The target was small ribosomal subunit protein uS8 from the Parcubacteria group.

Target sequence: MTDPIADMLTRIKNAYAVKKETVSVPYSKFKYALAQVLGKEGFVMEVERKGRGVKRTIAIKLNYVEGEPAVTNFKRISKPGQRTYSGYSEISKHRRGRGMAILSTPQGLLTDKEARKNKIGGEILCEIW

Starting nanobody, numbered sequentially along the chain: QVQLQESGGGLVQPGGSLRLSCAASGRISSDYYMSWFRQAPGKEREFVAVASWGGDITFYADSVQGRFTVSRDDAKNTVYLQMNSLKPEDTAVYYCAILSVYAASIDDAYWGQGTQVTVSS

Modelled complex:
């Protein structure tokens, strides 16, 4: 309820744990963009908007490689009550060598790699490995 | 709809200082980045500085770190850029930008028209 990003990540994680092929979450423009980043990076396969009006959802097709989930875990970093910001050169200290991070920045939603390339920091939303 | 107006640009000698202002009008929600970008002739637009929502967190491009200070006055919907120890390579059109922290892309940003800063002898 108070953290729609955490809700989406939890639904995806739980769907992987039970080996579902798809998972559905309530739509928002920002969640859809975040899901699309996950798709582009291979953590999920396909991301589609479904339905109309207030009942719109995001349908996310999960990615399994040789029967195993493409994602080991998601970690919600910056929360509404405890926001976490990082400069572009400091992002890797938050990951401890795991996967990647996704940031909200003055240039929009970026991966840690894109943030370093663009030399721009921001709010660390989550880590994925 | 948000409209942005930059001011404070001009011609200055190397080592000099300028203070840029950008006033935003229109309705703005509480969760915005207020940023400065610049574009020199023949170059791509580049990030300069940002003040996060609430103003506690600032980030700077490496080329301006220690010389420029960004600040914001949320009561006036205004962001400032104090530019000290100016160098000829700081010559550019400086743009103010506002982007929601929940925006997916820079394409959702509001941009000012820009203000020219020229640093020359």
């Amino acid at each position: 309820m108070t953290d729609p990003i955490a809700d989406m990540l939890t639904r995806i994680k739980n769907a992987y744990a039970v080996k579902k092929e798809t998972v559905s979450v309530p739509y928002s423009k920002f969640k859809y963009a975040l899901a699309q980043v996950l798709g582009k990076e291979g953590f999920v396969m396909e991301v589609e908007r479904k339905g109309r009006g207030v009942k719109r959802t995001i349908a996310i097709k999960l990615n399994y490689v040789e029967g195993e989930p493409a994602v080991t875990n998601f970690k919600r970093i910056s929360k509404p009550g405890q926001r976490t910001y990082s400069g572009y050169s400091e992002i890797s200290k938050h990951r401890r060598g795991r996967g990647m991070a996704i940031l909200s920045t003055p240039q929009g939603l970026l991966t840690d790699k894109e943030a370093r390339k663009n030399k721009i920091g921001g709010e660390i939303l989550c880590e994925i490995w | 709809q948000v409209q942005l107006q930059e001011s404070g640009g001009g011609l200055v000698q190397p080592g000099g200082s300028l203070r840029l202002s950008c006033a935003a009008s229109g309705r703005i929600s509480s969760d915005y980045y207020m940023s400065w970008f610049r574009q020199a002739p023949g170059k791509e637009r580049e990030f300069v500085a940002v003040a996060s929502w609430g103003g506690d967190i600032t980030f700077y491009a490496d080329s301006v770190q220690g010389r420029f200070t960004v600040s914001r006055d949320d009561a006036k919907n205004t962001v400032y850029l104090q530019m000290n120890s100016l160098k000829p390579e700081d010559t550019a059109v400086y743009y103010c930008a506002i982007l929601s922290v929940y925006a997916a892309s820079i394409d959702d940003a509001y941009w000012g028209q820009g203000t020219q800063v020229t640093v020359s002898s």

All structures, and all gains, losses or ties in binding, were computed rather than measured.

## Mutant 1: S35R, F59L

Binder S35 grazed target P106, and binder F59 rested against target Y85, S86, G87 and G121. Per the model, S35R with F59L probably lowered affinity sharply relative to the starting design. No reliable complex emerged, so the cause was uncertain, although arginine may have been too large for the serine's place.

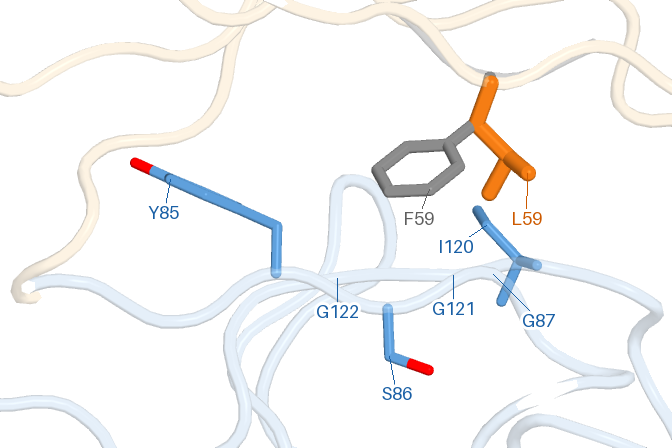
F59L, laid onto the earlier design's pose near target Y85, S86, G87 and G121, with the old side chain gray, the new one orange and target residues blue. Dashes in these pictures mark polar contacts in a single prediction; a bond that most other predictions lack is treated as absent in the text.

## Mutant 2: L99Y, S105N

In the binder's CDR3, L99 lay against target P106 and Q107, while S105 only brushed target Q107 to L109. L99Y with S105N greatly weakened predicted binding. The mutant could not be placed with confidence; crowding by the tyrosine ring was one possible reason.

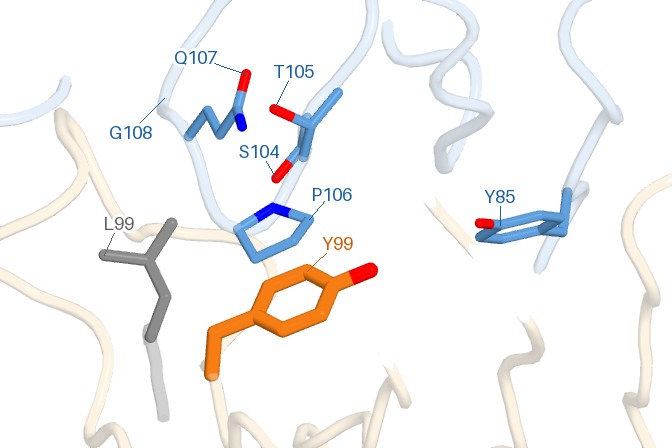
L99Y beside target T105, P106, Q107 and G108.

## Mutant 3: Y33F, S52N, Y102G

Binder Y33, in CDR1, covered target S104 to P106 and hydrogen-bonded to that serine. Binder S52 touched target Y85, and binder Y102 met target F30 and hydrogen-bonded to target R83. Together, Y33F, S52N and Y102G seemed favorable to modelled binding, and this mutant became the incumbent.

F33 kept the packing without the hydrogen bonds, N52 added a hydrogen bond to target Y85, and the G102 backbone replaced that of binder V101 in bonding to target S104. The new bond to Y85 may have helped, but no mutation was tested alone.

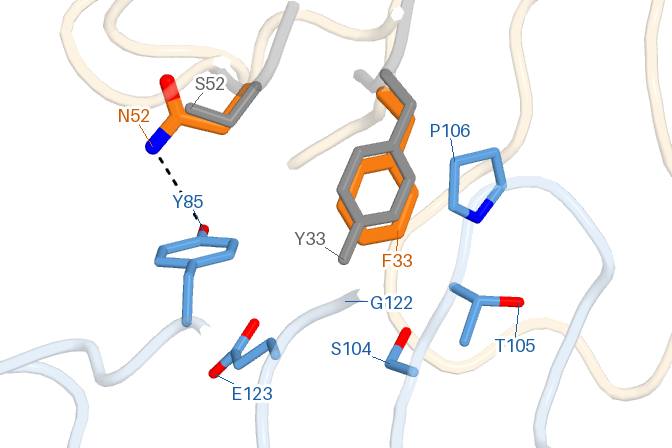
Y33F and S52N with target Y85, S104, T105 and P106.

## Mutant 4: V50M, A103M

Binder V50 sat against target P106, and binder A103 shared a backbone hydrogen bond with target L109. All told, the V50M, A103M mutant was predicted to bind far more weakly than the incumbent. No dependable pose was available to show whether either long methionine lacked room.

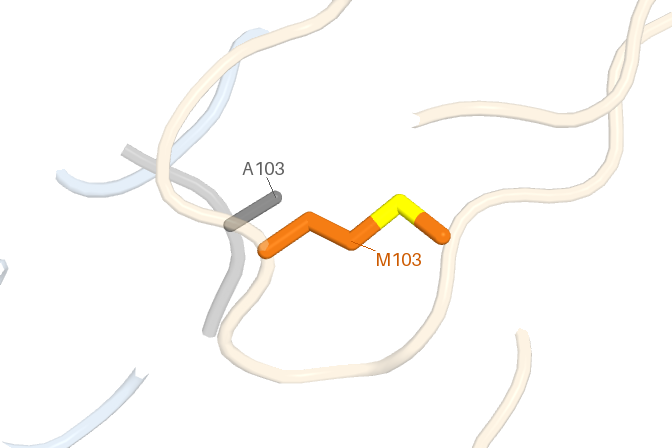
A103M, with no target residue near enough to be drawn.

## Mutant 5: F59P, L99F, S105L

Binder F59 lay along target Y85 to G87, binder L99 met target P106 and Q107, and binder S105 skimmed target Q107 and G108. Compared with the incumbent, F59P, L99F and S105L produced much looser predicted binding. The arrangement of the complex was unresolved. Proline could have distorted the strand following the CDR2 turn, or either bulkier CDR3 residue could have interfered.

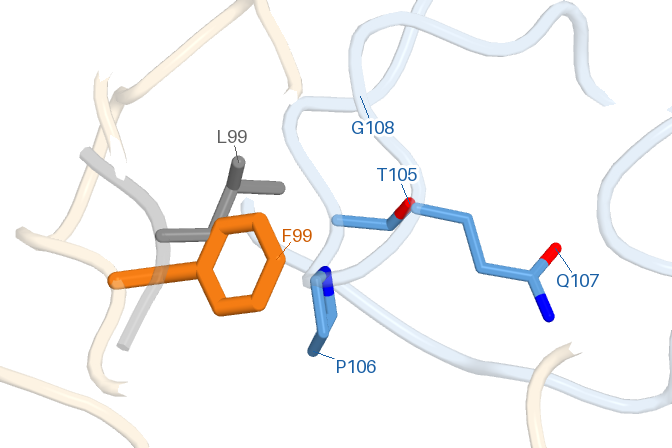
L99F near target T105 to G108.

## Mutant 6: I57F, G102R

Binder I57, in CDR2, touched target Y85, and binder G102 bonded to target S104 through its backbone. I57F and G102R made the nanobody bind better in the prediction, and both were carried forward.

F57 reached target G122 as well as Y85. R102 lay against target I5 and F30 and formed a salt bridge with target E123, despite the nearby positive charges of target R76 and R83. Both larger side chains plausibly helped by covering more surface.

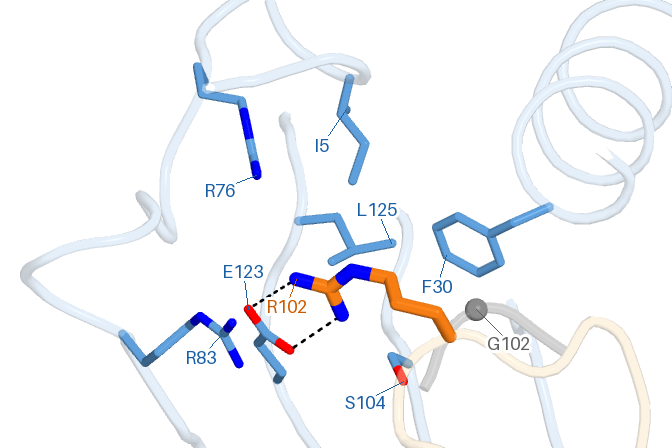
G102R among target I5, F30, R76, R83 and E123.

## Mutant 7: F33W, F57W

Binder F33 covered target S104 to P106, and binder F57 contacted target Y85 and G122. According to the model, F33W with F57W probably boosted affinity, and this mutant became the incumbent.

W33 extended to target Y85, G122 and E123 and hydrogen-bonded to target S104 and the T105 backbone. W57 added target S86 and G121. Glycines leave the backbone exposed, which likely suited broad, flat indole rings, and tryptophan also offers a hydrogen-bond donor that phenylalanine lacks.

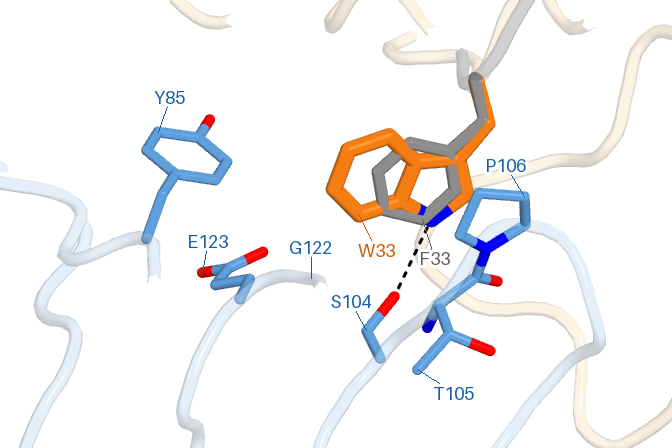
F33W with target Y85, S104 to P106, G122 and E123.

## Mutant 8: L99E, A104L

Binder L99 contacted target P106 and Q107, and binder A104 paired its backbone with that of target L109. L99E with A104L weakened computed binding.

E99 lost target Q107. Binder L104 touched target K29, F30, A33 and L109 but lacked the backbone bond, and binder W33 let go of target S104. The added packing apparently could not repay lost hydrogen bonds and a charge in leucine's place.

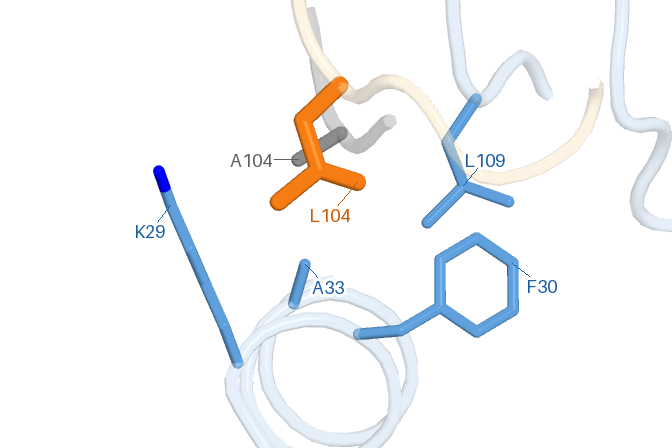
A104L near target K29, F30, A33 and L109.

## Mutant 9: D31W, N52Q, W57E

Binder D31 formed a salt bridge with target R83, binder N52 bonded to target Y85, and binder W57 spanned target Y85, S86, G121 and G122. The combination of D31W, N52Q and W57E appeared highly unfavorable to predicted binding.

Q52 preserved its hydrogen bond, but W31 made only glancing contact and E57 retained only target Y85. Binder F59 also slipped off target Y88, I120 and G121. Losing both the salt bridge and the aromatic cover was the likely cause.

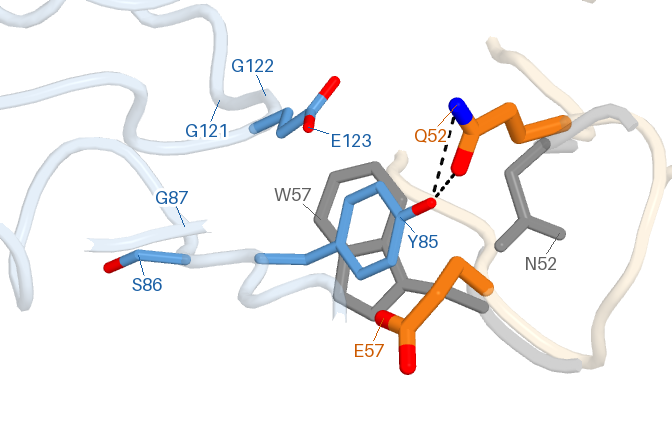
W57E and N52Q with target Y85, S86, G121 and G122.

## Mutant 10: A103V, S105T

Binder A103 lay at the fringe of target F30, G108 and L109, and binder S105 at that of target Q107 and G108. Overall, the A103V, S105T mutant was expected to bind more weakly.

Neither new residue gained a firm contact, while target Q107 lost its packing with binder L99 and its backbone bond with binder I106. The β-branched side chains may have shifted CDR3.

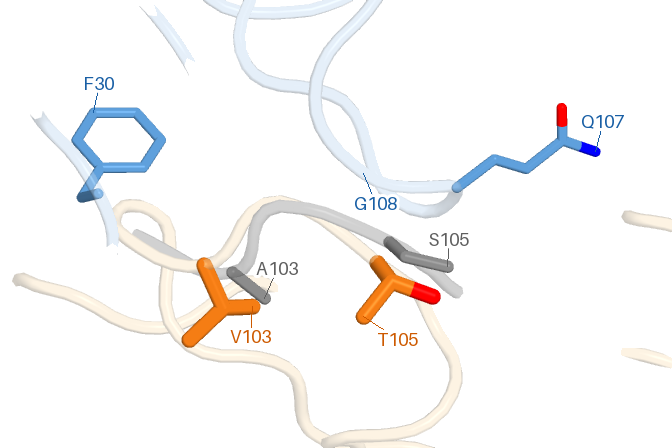
A103V and S105T near target F30, Q107 and G108.

## Mutant 11: V101I, A104P

Binder V101 and A104 made backbone hydrogen bonds to target S104 and L109, respectively. V101I with A104P produced roughly equivalent modelled binding, and the incumbent was retained.

Both bonds survived, and P104 added contact with target K29 and A33. These positions seemed to work mainly through their backbones, with extra packing offering little.

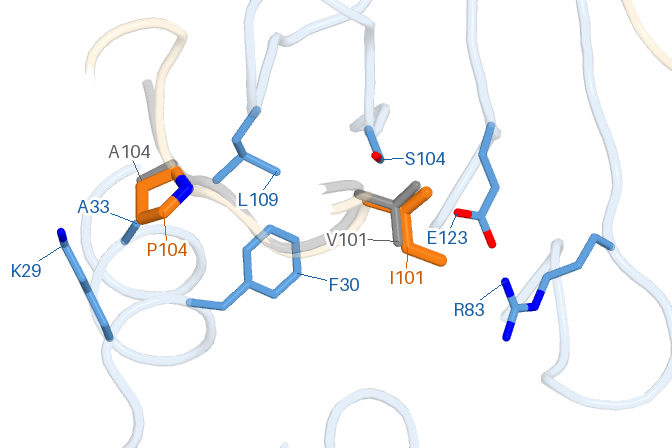
A104P and V101I with target K29, A33, S104 and L109.

## Mutant 12: L99H, A103K

Binder L99 rested on target P106 and Q107, while binder A103 scarcely reached target F30, G108 and L109. L99H and A103K were predicted to make the nanobody bind much worse.

H99 kept only target P106, K103 merely grazed target F30, and binder W33 lost its hydrogen bonds. A polar ring at 99 may have unsettled the neighboring tryptophan, although the lysine could also have contributed.

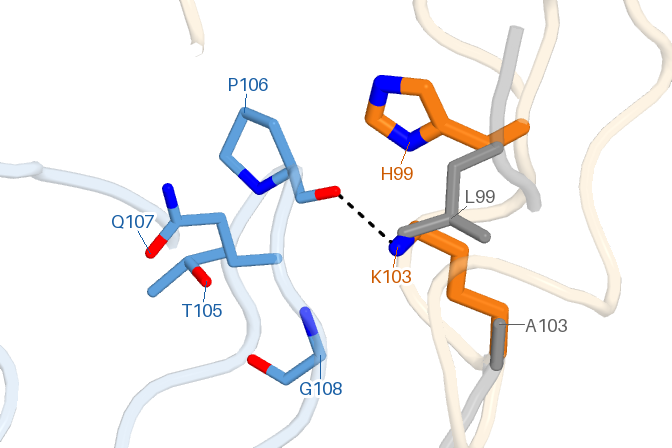
L99H and A103K beside target T105 to G108.

## Mutant 13: N52P, L99V, A104Q

Binder N52 and A104 hydrogen-bonded to target Y85 and L109, respectively, and binder L99 met target P106 and Q107. Per the model, N52P, L99V and A104Q together probably reduced affinity greatly.

Q104 kept the backbone bond and touched target A33. However, P52 lost its hydrogen bond, V99 fell short of target Q107, and the salt bridge from binder D108 to target K29 disappeared. These losses plausibly added up.

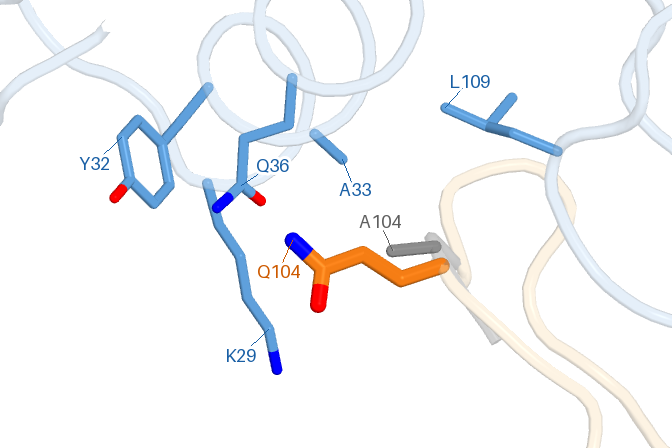
A104Q near target K29, Y32, A33, Q36 and L109.

## Mutant 14: W33Y, L99W

Binder W33 bridged target Y85, S104 to P106, G122 and E123, while binder L99 adjoined target P106 and Q107. W33Y with L99W severely weakened predicted binding.

Y33 covered less surface but bonded to the backbones of target S104 and E123. W99 spread across target T105 to G108 and bonded to the T105 backbone. Elsewhere, binder N52 and A104 lost their hydrogen bonds, suggesting that the new contacts came at the expense of the surrounding fit.

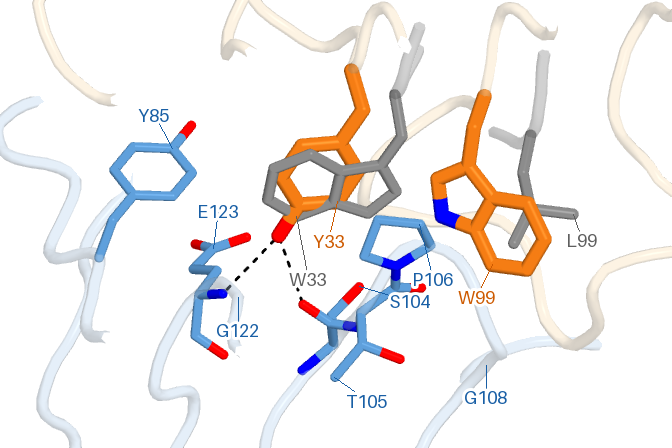
W33Y and L99W with target Y85, S104 to P106, G108 and E123.

## Mutant 15: N52Y, A104D

Binder N52 touched and hydrogen-bonded to target Y85, and binder A104 bonded to the backbone of target L109. Placed in the incumbent, N52Y and A104D seemed unfavorable to computed binding.

Y52 switched its hydrogen bond to target R83, while D104 kept the backbone bond and met target A33. The switch may have been a poor trade, or a carboxylate may have been costly beside that nonpolar helix residue.

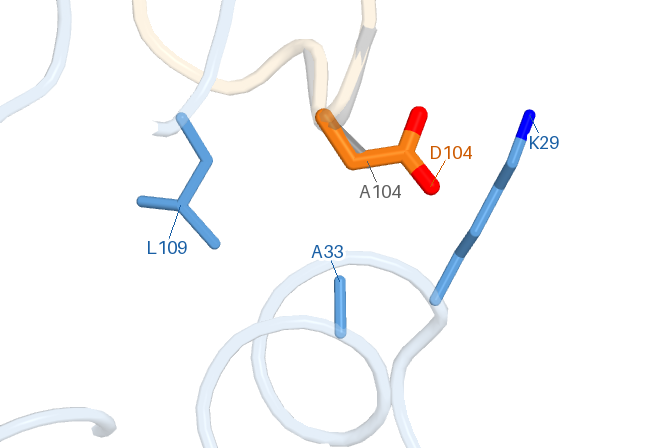
A104D beside target K29, A33 and L109.

## Mutant 16: R102Y, A103Y, A104H

Binder R102 lay on target F30 near R83, binder A103 made only marginal contact, and binder A104 bonded to target L109. All told, the R102Y, A103Y, A104H mutant bound more weakly in the model.

Y102 touched target I5 and F30, Y103 covered target P106 to G108, and H104 met target K29, A33 and L109. The hydrogen bonds from binder positions 33 and 104 vanished, perhaps because the added rings displaced the loops.

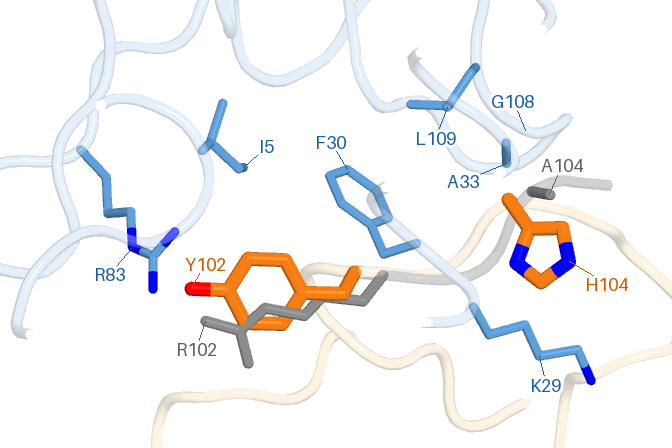
R102Y and A104H among target I5, K29, F30, A33 and L109.

## Mutant 17: S35D, I106V

Binder S35 lightly touched target P106, and binder I106 held target Q107 through packing and a backbone bond. Against the incumbent, S35D with I106V produced far looser predicted binding.

V106 preserved both interactions, D35 pressed against target P106, and binder W57 lost target S86. Burying a charge against proline was the likelier cause, although S35D was not tested alone.

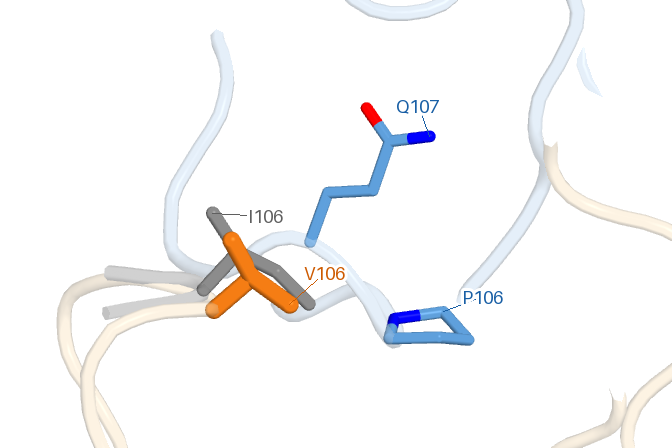
I106V with target P106 and Q107.

## Final design

The best design was mutant 7, which carried Y33W, S52N, I57W and Y102R relative to the start. It was predicted to bind far better than the starting nanobody, with a confidently modelled interface.

Final sequence: QVQLQESGGGLVQPGGSLRLSCAASGRISSDYWMSWFRQAPGKEREFVAVANWGGDWTFYADSVQGRFTVSRDDAKNTVYLQMNSLKPEDTAVYYCAILSVRAASIDDAYWGQGTQVTVSS

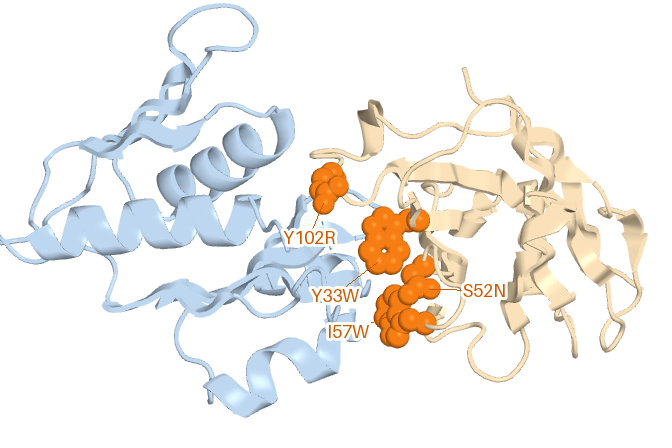
The final complex, with the target pale blue, the binder pale orange and side chains that differ from the start as orange spheres.

The predictions favored broad aromatic side chains over target Y85 to Y88, S104 to P106 and I120 to E123: tryptophan at binder positions 33 and 57, and phenylalanine at 59. Around these, they favored binder N52 as a compact hydrogen-bond partner for target Y85, binder D31 as a countercharge to target R83, and the long side chain of binder R102 against target F30. They also favored leucine at binder 99, against target P106 and Q107, and a CDR3 shape that let the backbones of 101, 104 and 106 bond to target S104, L109 and Q107.

The changes to avoid appeared to be charge at binder 35, replacement of L99, and added bulk at binder 103 or 105, although each was only tested alongside other mutations. At binder 104, only the mutant carrying proline matched the incumbent. Extra packing generally did not improve predicted binding when it cost the hydrogen bonds made by binder W33, N52 or A104.